# Designing a nanobody against an Entotheonella protein

The target is an organic solvent tolerance-like N-terminal domain-containing protein from Entotheonella, possibly a single domain of it. The site combines an exposed strand edge, neighbouring hydrophobic side chains and an acidic loop.

Target sequence: MTFDRQTQTFLFQERVRVRRCDMTILCDRLRVFNDSAGQHVERLLFTGNVRMEQGARRVTAERAEYFDAEQKLILTGNPKAWDIEEQNELTGEEIVVFLEEDKMFVKQAHVRFHPRQQPSESP

Starting nanobody (VHH): QVQLQESGGGLVQAGGSLRLSCAVSGIDDNVKFFYWYRQAPGKQRELVAIIDKKGFEAYADSAKGRFTISRDNTKNTVYLQMDNLKPEDTAVYYCNATKGRDDYWGQGTQVTVSS

Numbering runs sequentially along each chain and follows no antibody scheme. All structures and changes in binding here are computed from predicted interfaces, and none is measured.

At the start, the binder's E57 and Y59 in CDR2 and D61 in the framework pair their backbones with the target strand from D102 to V106. Binder K32, F33 and Y35 in CDR1 face the target's acidic loop and its flanks, D83 to N88, which CDR3 also reaches. Each candidate is made from and compared with the reference, the best design so far. Changes always refer to binder residues.

## The acidic loop and the strand edge

The first candidate combines K32→G in CDR1 with T98→I in CDR3, and is predicted to bind far worse. K32 forms salt bridges with target D83 and E85, while T98 hydrogen-bonds to target E86. Neither new side chain can do the same, and the candidate has no reliable placement. Lost polar contacts are a plausible cause, though the two changes cannot be separated.

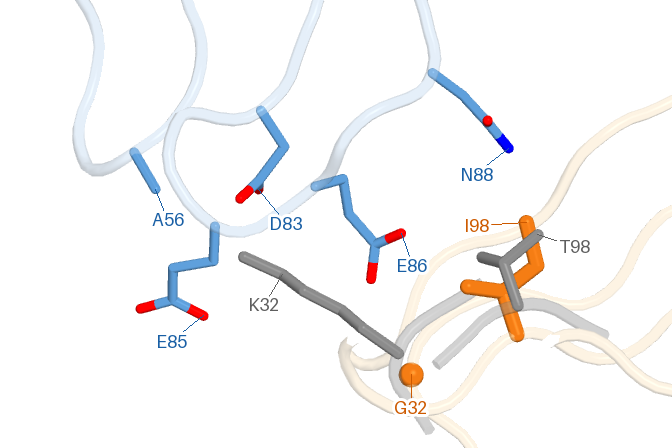
K32→G and T98→I overlaid on the reference pose near target D83, E85 and E86, with old side chains gray, new ones orange and target residues blue. The close-ups each come from a single predicted structure, whose polar contacts are dashed; only those that persist from model to model count as bonds in the text.

With Y59→R in CDR2 and G100→R in CDR3, predicted affinity is much lower. Y59 pairs with the backbone of target M104 and V106 and rests against F105, whereas G100 only grazes target E86 and Q87. The new complex is uncertain. Arginine may be a poor partner for the F105 ring, or too bulky to replace glycine.

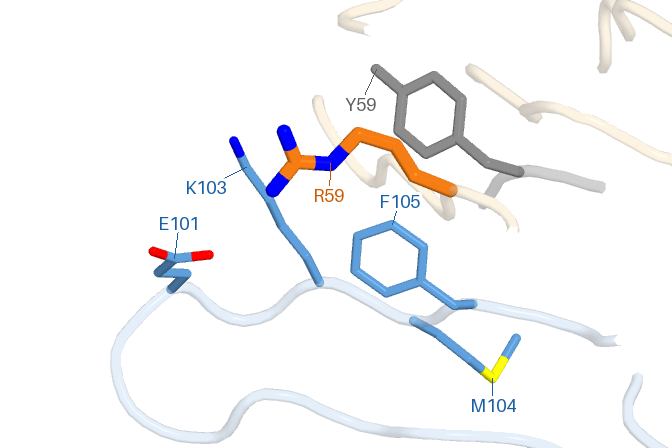
Y59→R beside target K103, M104 and F105.

The single change A58→I in CDR2 is predicted to bind far more tightly, and this candidate becomes the reference. Alanine touches target M104, while isoleucine also reaches L90, probably filling hydrophobic space beside the paired strands. Binder F56 gains contact with target K103, and binder D61 a hydrogen bond to the backbone of target Q108. Binder Y35 and I50 lose their contacts with target V111 and L90, respectively.

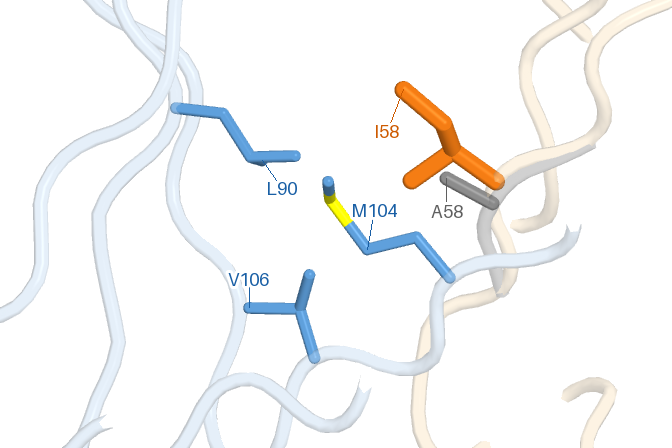
A58→I with target L90, M104 and V106.

Next, D28→T in CDR1 and R101→Y in CDR3 give higher predicted affinity, and both are carried forward. Position 28 has no consistent target contact in either form. R101 only brushes target Q87 and F113, but tyrosine lies against Q87. Salt bridges also appear between binder K32 and target D83, and between binder D102 and target R116. The ring offers the more direct explanation, although D28→T could help indirectly.

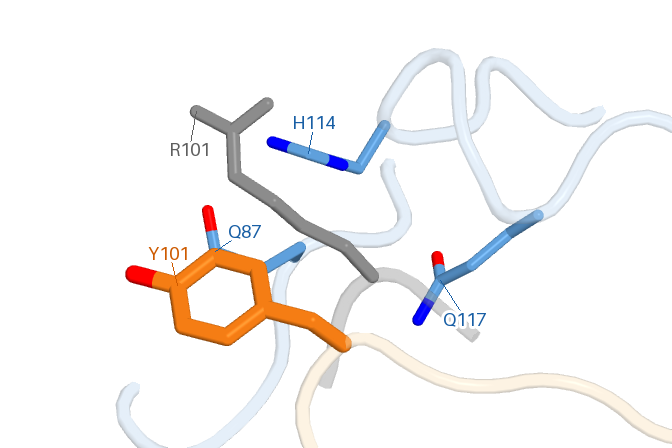
R101→Y near target Q87, H114 and Q117, with the old binder overlaid on the new pose.

## The hydrophobic patch and the surface around target N88

A candidate carrying F33→K in CDR1 and I58→Y in CDR2 is expected to be a much weaker binder. In the reference, F33 lies against target D83 and E86, and I58 against target L90 and M104. No dependable pose emerges. Tyrosine may be too large for the space isoleucine fills, but losing the ring at 33 could also be responsible.

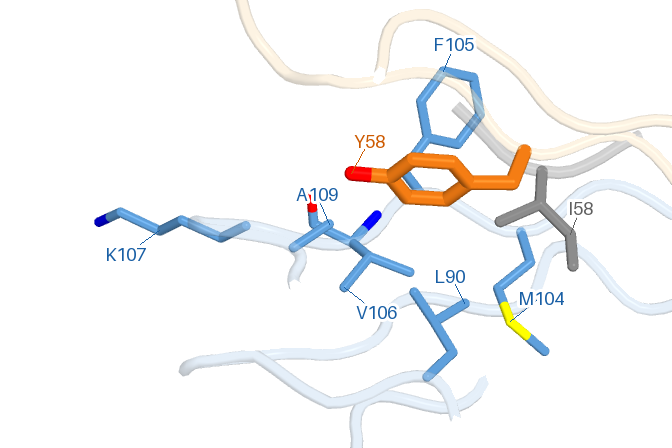
I58→Y overlaid on the reference pose among target L90, M104 and V106.

Pairing Y35→D in CDR1 with G100→K in CDR3 lowers predicted affinity sharply. Y35 hydrogen-bonds to target N88, and G100 just skims target E86. The candidate cannot be placed with confidence. Aspartate is probably too short to replace the tyrosine's bond, and any attraction between lysine and the acidic loop is apparently not enough to compensate.

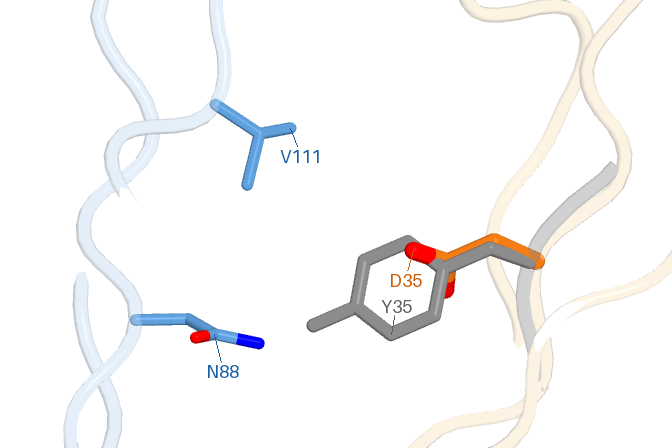
Y35→D overlaid on the reference pose near target N88 and V111.

T98→R alone, in CDR3, leaves predicted affinity about the same and is not kept. In this reference, threonine makes only marginal contact with target E86 and N88. Arginine reaches target F113, as binder Y35 now does, and binder K32 adds packing against target D83. The arginine forms no salt bridge despite the nearby acids, and the added contacts bring no clear benefit.

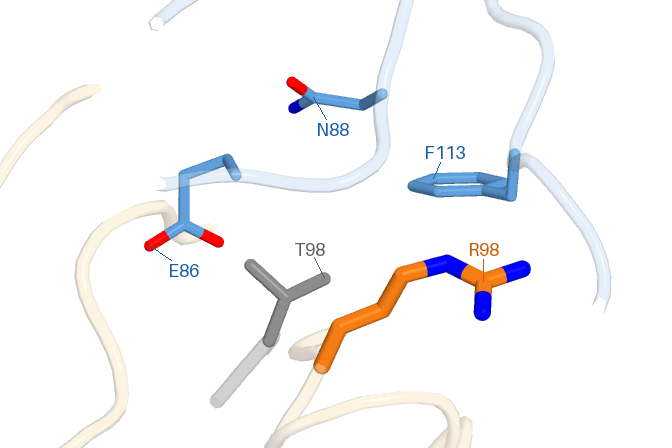
T98→R with target E86, N88 and F113.

With Y35→S in CDR1 and E57→N in CDR2, the nanobody is predicted to bind far more weakly. Y35 supplies the bond to target N88. E57 pairs with the backbone of target D102 and M104, and its side chain forms a salt bridge with K103. Both replacements are shorter and may fall short of their partners, but the resulting pose is too uncertain to tell.

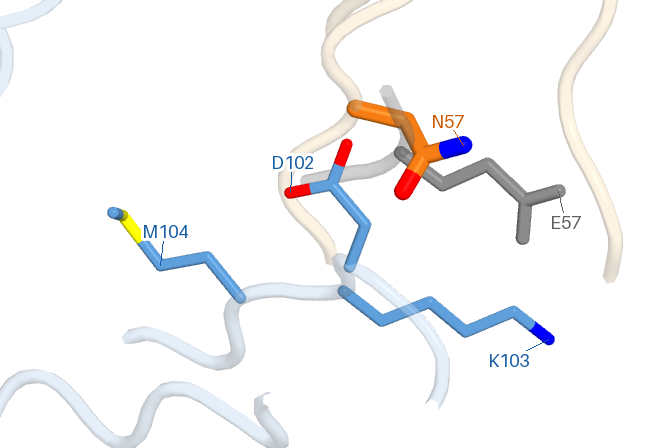
E57→N beside target D102, K103 and M104.

E57→I in CDR2 together with Y101→W in CDR3 is also predicted to bind much worse. Isoleucine cannot keep the salt bridge to target K103, and tryptophan puts a larger ring where tyrosine meets target Q87. Without a trustworthy structure, either lost polarity or added bulk could account for the result.

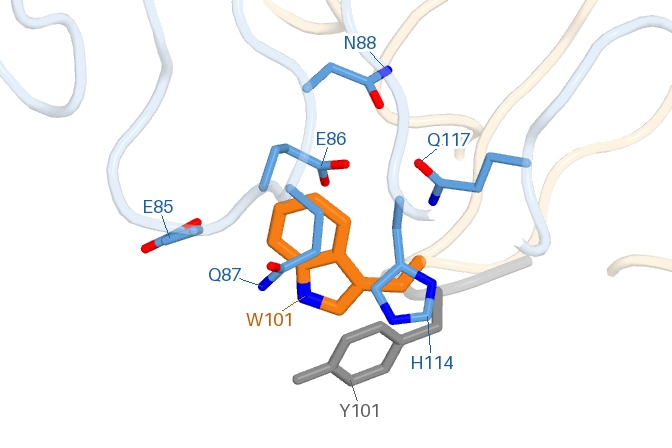
Y101→W overlaid on the reference pose near target Q87, H114 and Q117.

Y35→E on its own gives far lower predicted affinity. The tyrosine that bonds to target N88 is gone, and no convincing pose remains. This candidate isolates CDR1 position 35. Since aspartate, serine and glutamate all appear in poor candidates, loss of the ring and its well-placed hydroxyl is a more general explanation than negative charge.

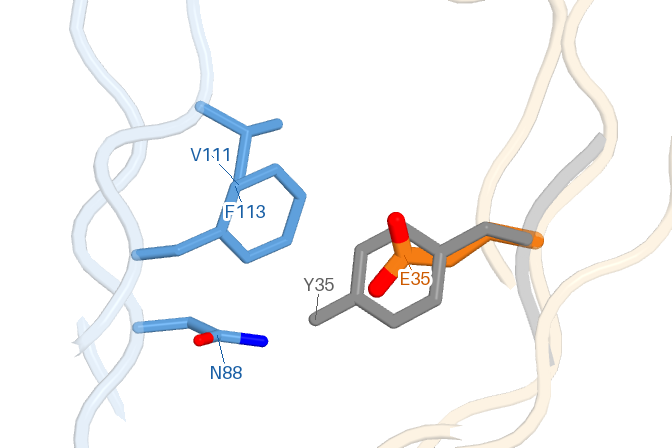
Y35→E overlaid on the reference pose with target N88, V111 and F113.

## Charged contacts along the loop and strand

The candidate with K32→H in CDR1 and F56→Q in CDR2 is expected to be a far weaker binder. K32 bridges to target D83 and E85, and F56 spreads across target R57, D102, K103 and M104. Histidine is mostly uncharged and glutamine lacks a broad ring, so both areas may suffer, although the new arrangement is unresolved.

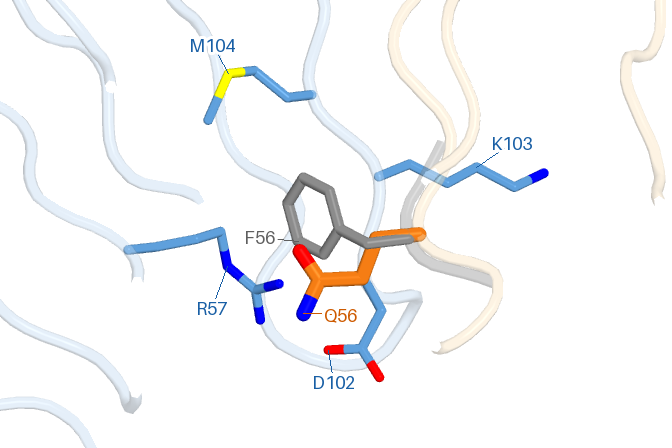
F56→Q overlaid on the reference pose with target R57, D102, K103 and M104.

F33→N in CDR1 plus E57→Q in CDR2 is predicted to bind about equally well, and the reference stays. Asparagine keeps only a faint contact with target E86. Glutamine loses the salt bridge to target K103 but retains the packing and backbone pairing, while binder K64 gains contact with target F105. This suggests that a long polar side chain matters more than charge at 57.

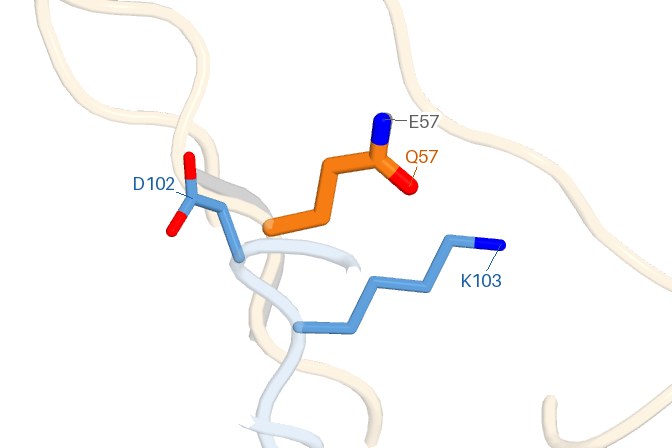
E57→Q beside target D102 and K103.

Predicted affinity is much lower for F33→K in CDR1 with Y59→V in CDR2. Yet lysine adds salt bridges to target D83 and E86, and valine keeps the strand pairing and contact with target F105, which binder K64 also touches. Binder D61, however, loses its contact with target K107 and its bond to Q108. That end of the strand may loosen, or lysine may cost more to strip of water than its bridges repay.

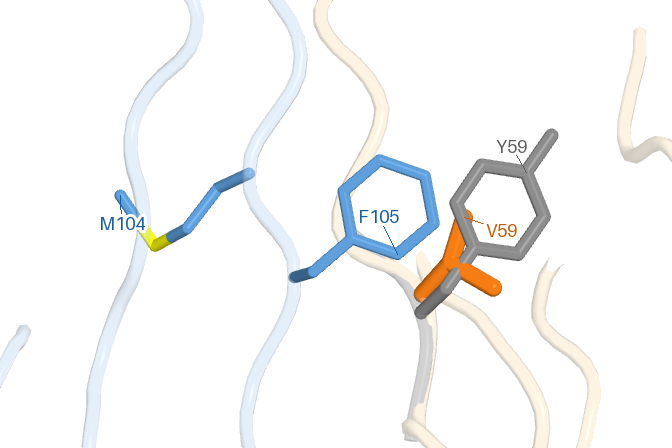
Y59→V beside target M104 and F105.

K32→Y in CDR1 with D103→S in CDR3 is predicted to bind more weakly. Tyrosine trades the salt bridges to target D83 and E85 for a glancing contact with E85. Serine removes a negative charge near target E121, which ought to ease repulsion. However, the pose shifts and binder D102 loses its bridge to target R116, so the lost charge pairs probably outweigh that relief.

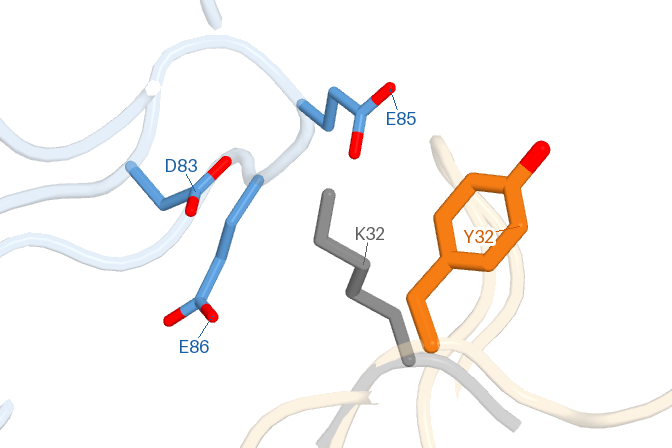
K32→Y with target D83, E85 and E86.

Changing the CDR2 neighbours together, F56→T and E57→T, makes predicted binding far worse. This removes both the ring lying across target R57 and D102 to M104 and the glutamate paired with target K103. Threonine generally suits strands, but these short side chains may cover too little surface. No credible pose is available to check this.

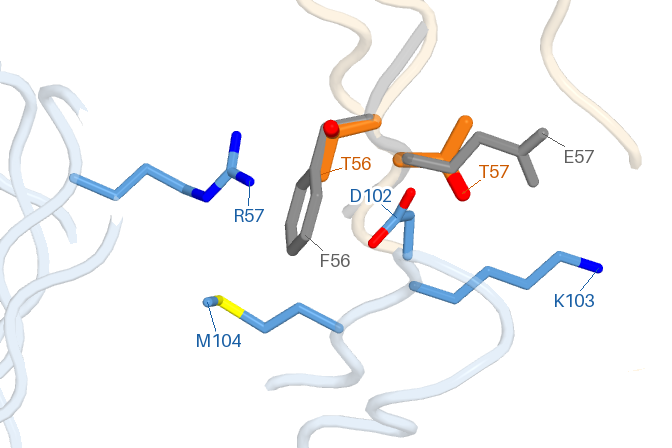
F56→T and E57→T overlaid on the reference pose near target R57, D102, K103 and M104.

When F56→T comes with Y101→G in CDR3 instead, predicted affinity is essentially unchanged, and neither is kept. Threonine replaces the ring's broad contact with hydrogen bonds to target R57 and D102. Glycine gives up the packing against target Q87 and only skirts the surface. Position 56 can therefore accept threonine, which points to E57→T, or the combination, as the previous candidate's problem.

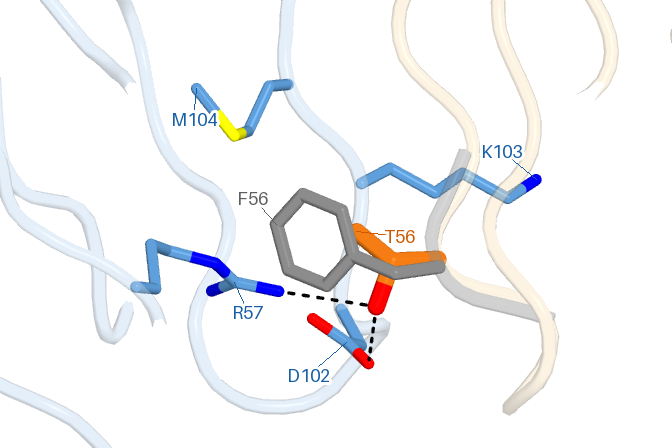
F56→T with target R57, D102, K103 and M104.

## Side chains facing target D83, E86 and F105

The CDR1 changes V31→F and F33→Y are predicted to bind better, and both enter the reference. Position 31 has no persistent target contact before or after. Y33 keeps the ring against target D83 and E86 and adds a hydrogen bond to D83. Binder K32 also gains packing against target D83, and binder K64 against target F105. The hydroxyl is a plausible contributor, though an indirect effect of F31 cannot be excluded.

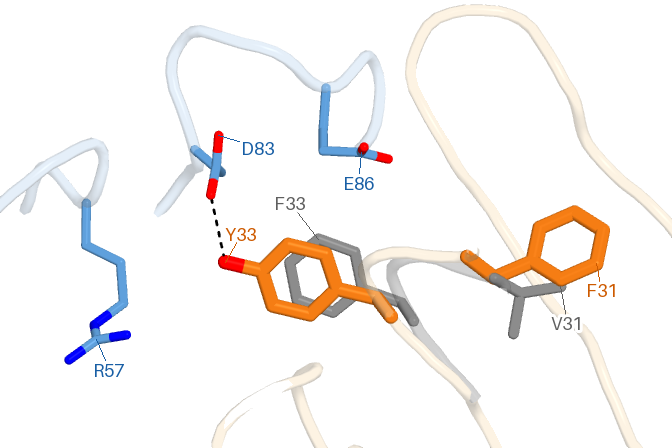
F33→Y and V31→F, shown with target R57, D83 and E86.

Y59→D in CDR2 with T98→K in CDR3 is expected to give a much weaker binder. In the reference, Y59 pairs with the target strand and leans on F105, while T98 hydrogen-bonds to target E86. The candidate's placement is unreliable. Because arginine is tolerated at 98, a short acid beside the hydrophobic F105 seems the likelier cause, but it is not isolated.

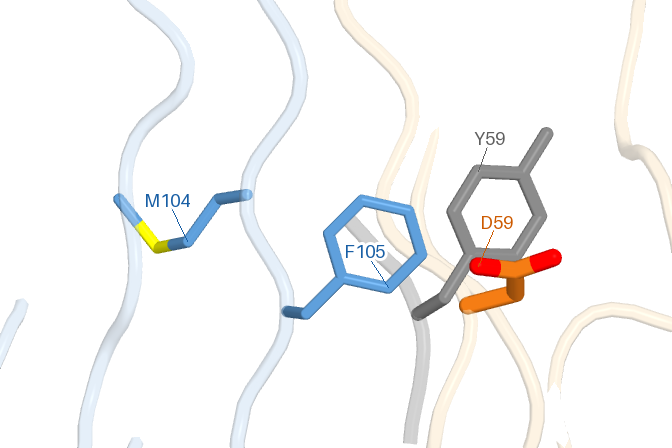
Y59→D overlaid on the reference pose beside target M104 and F105.

## The whole interface

The best design carries D28→T, V31→F, F33→Y, A58→I and R101→Y. It is predicted to bind far more tightly than the start, with a confidently modelled interface.

Final sequence: QVQLQESGGGLVQAGGSLRLSCAVSGITDNFKYFYWYRQAPGKQRELVAIIDKKGFEIYADSAKGRFTISRDNTKNTVYLQMDNLKPEDTAVYYCNATKGYDDYWGQGTQVTVSS

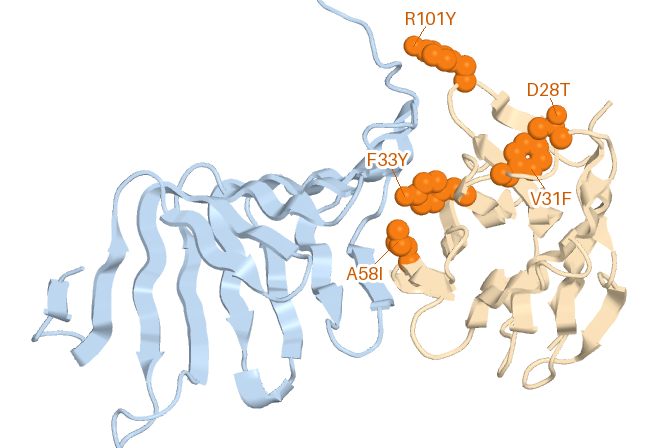
The final complex, with the target pale blue, the binder pale orange and side chains that differ from the start as orange spheres.

Along the target's strand edge, the predictions favor backbone pairing through binder positions 57, 59 and 61, supported by suitable side chains. The clearest gain is isoleucine at 58, against target L90 and M104. Paired changes suggest keeping glutamate or glutamine at 57 and tyrosine at 59, while 56 can use either a ring or a hydrogen-bonding threonine.

Around the acidic loop, they favor lysine at binder position 32 for target D83 and E85, and tyrosine at 35 for target N88. Tyrosines at 33 and 101, facing target D83 and Q87, belong to improved candidates, though neither ring appears indispensable. The predictions argue against replacing binder Y35 and, less directly, against removing the charge at 32, shortening 57, putting a large ring at 58 or losing the ring at 59. Extra positive charge near the acidic loop brings no predicted gain in any candidate that carries it.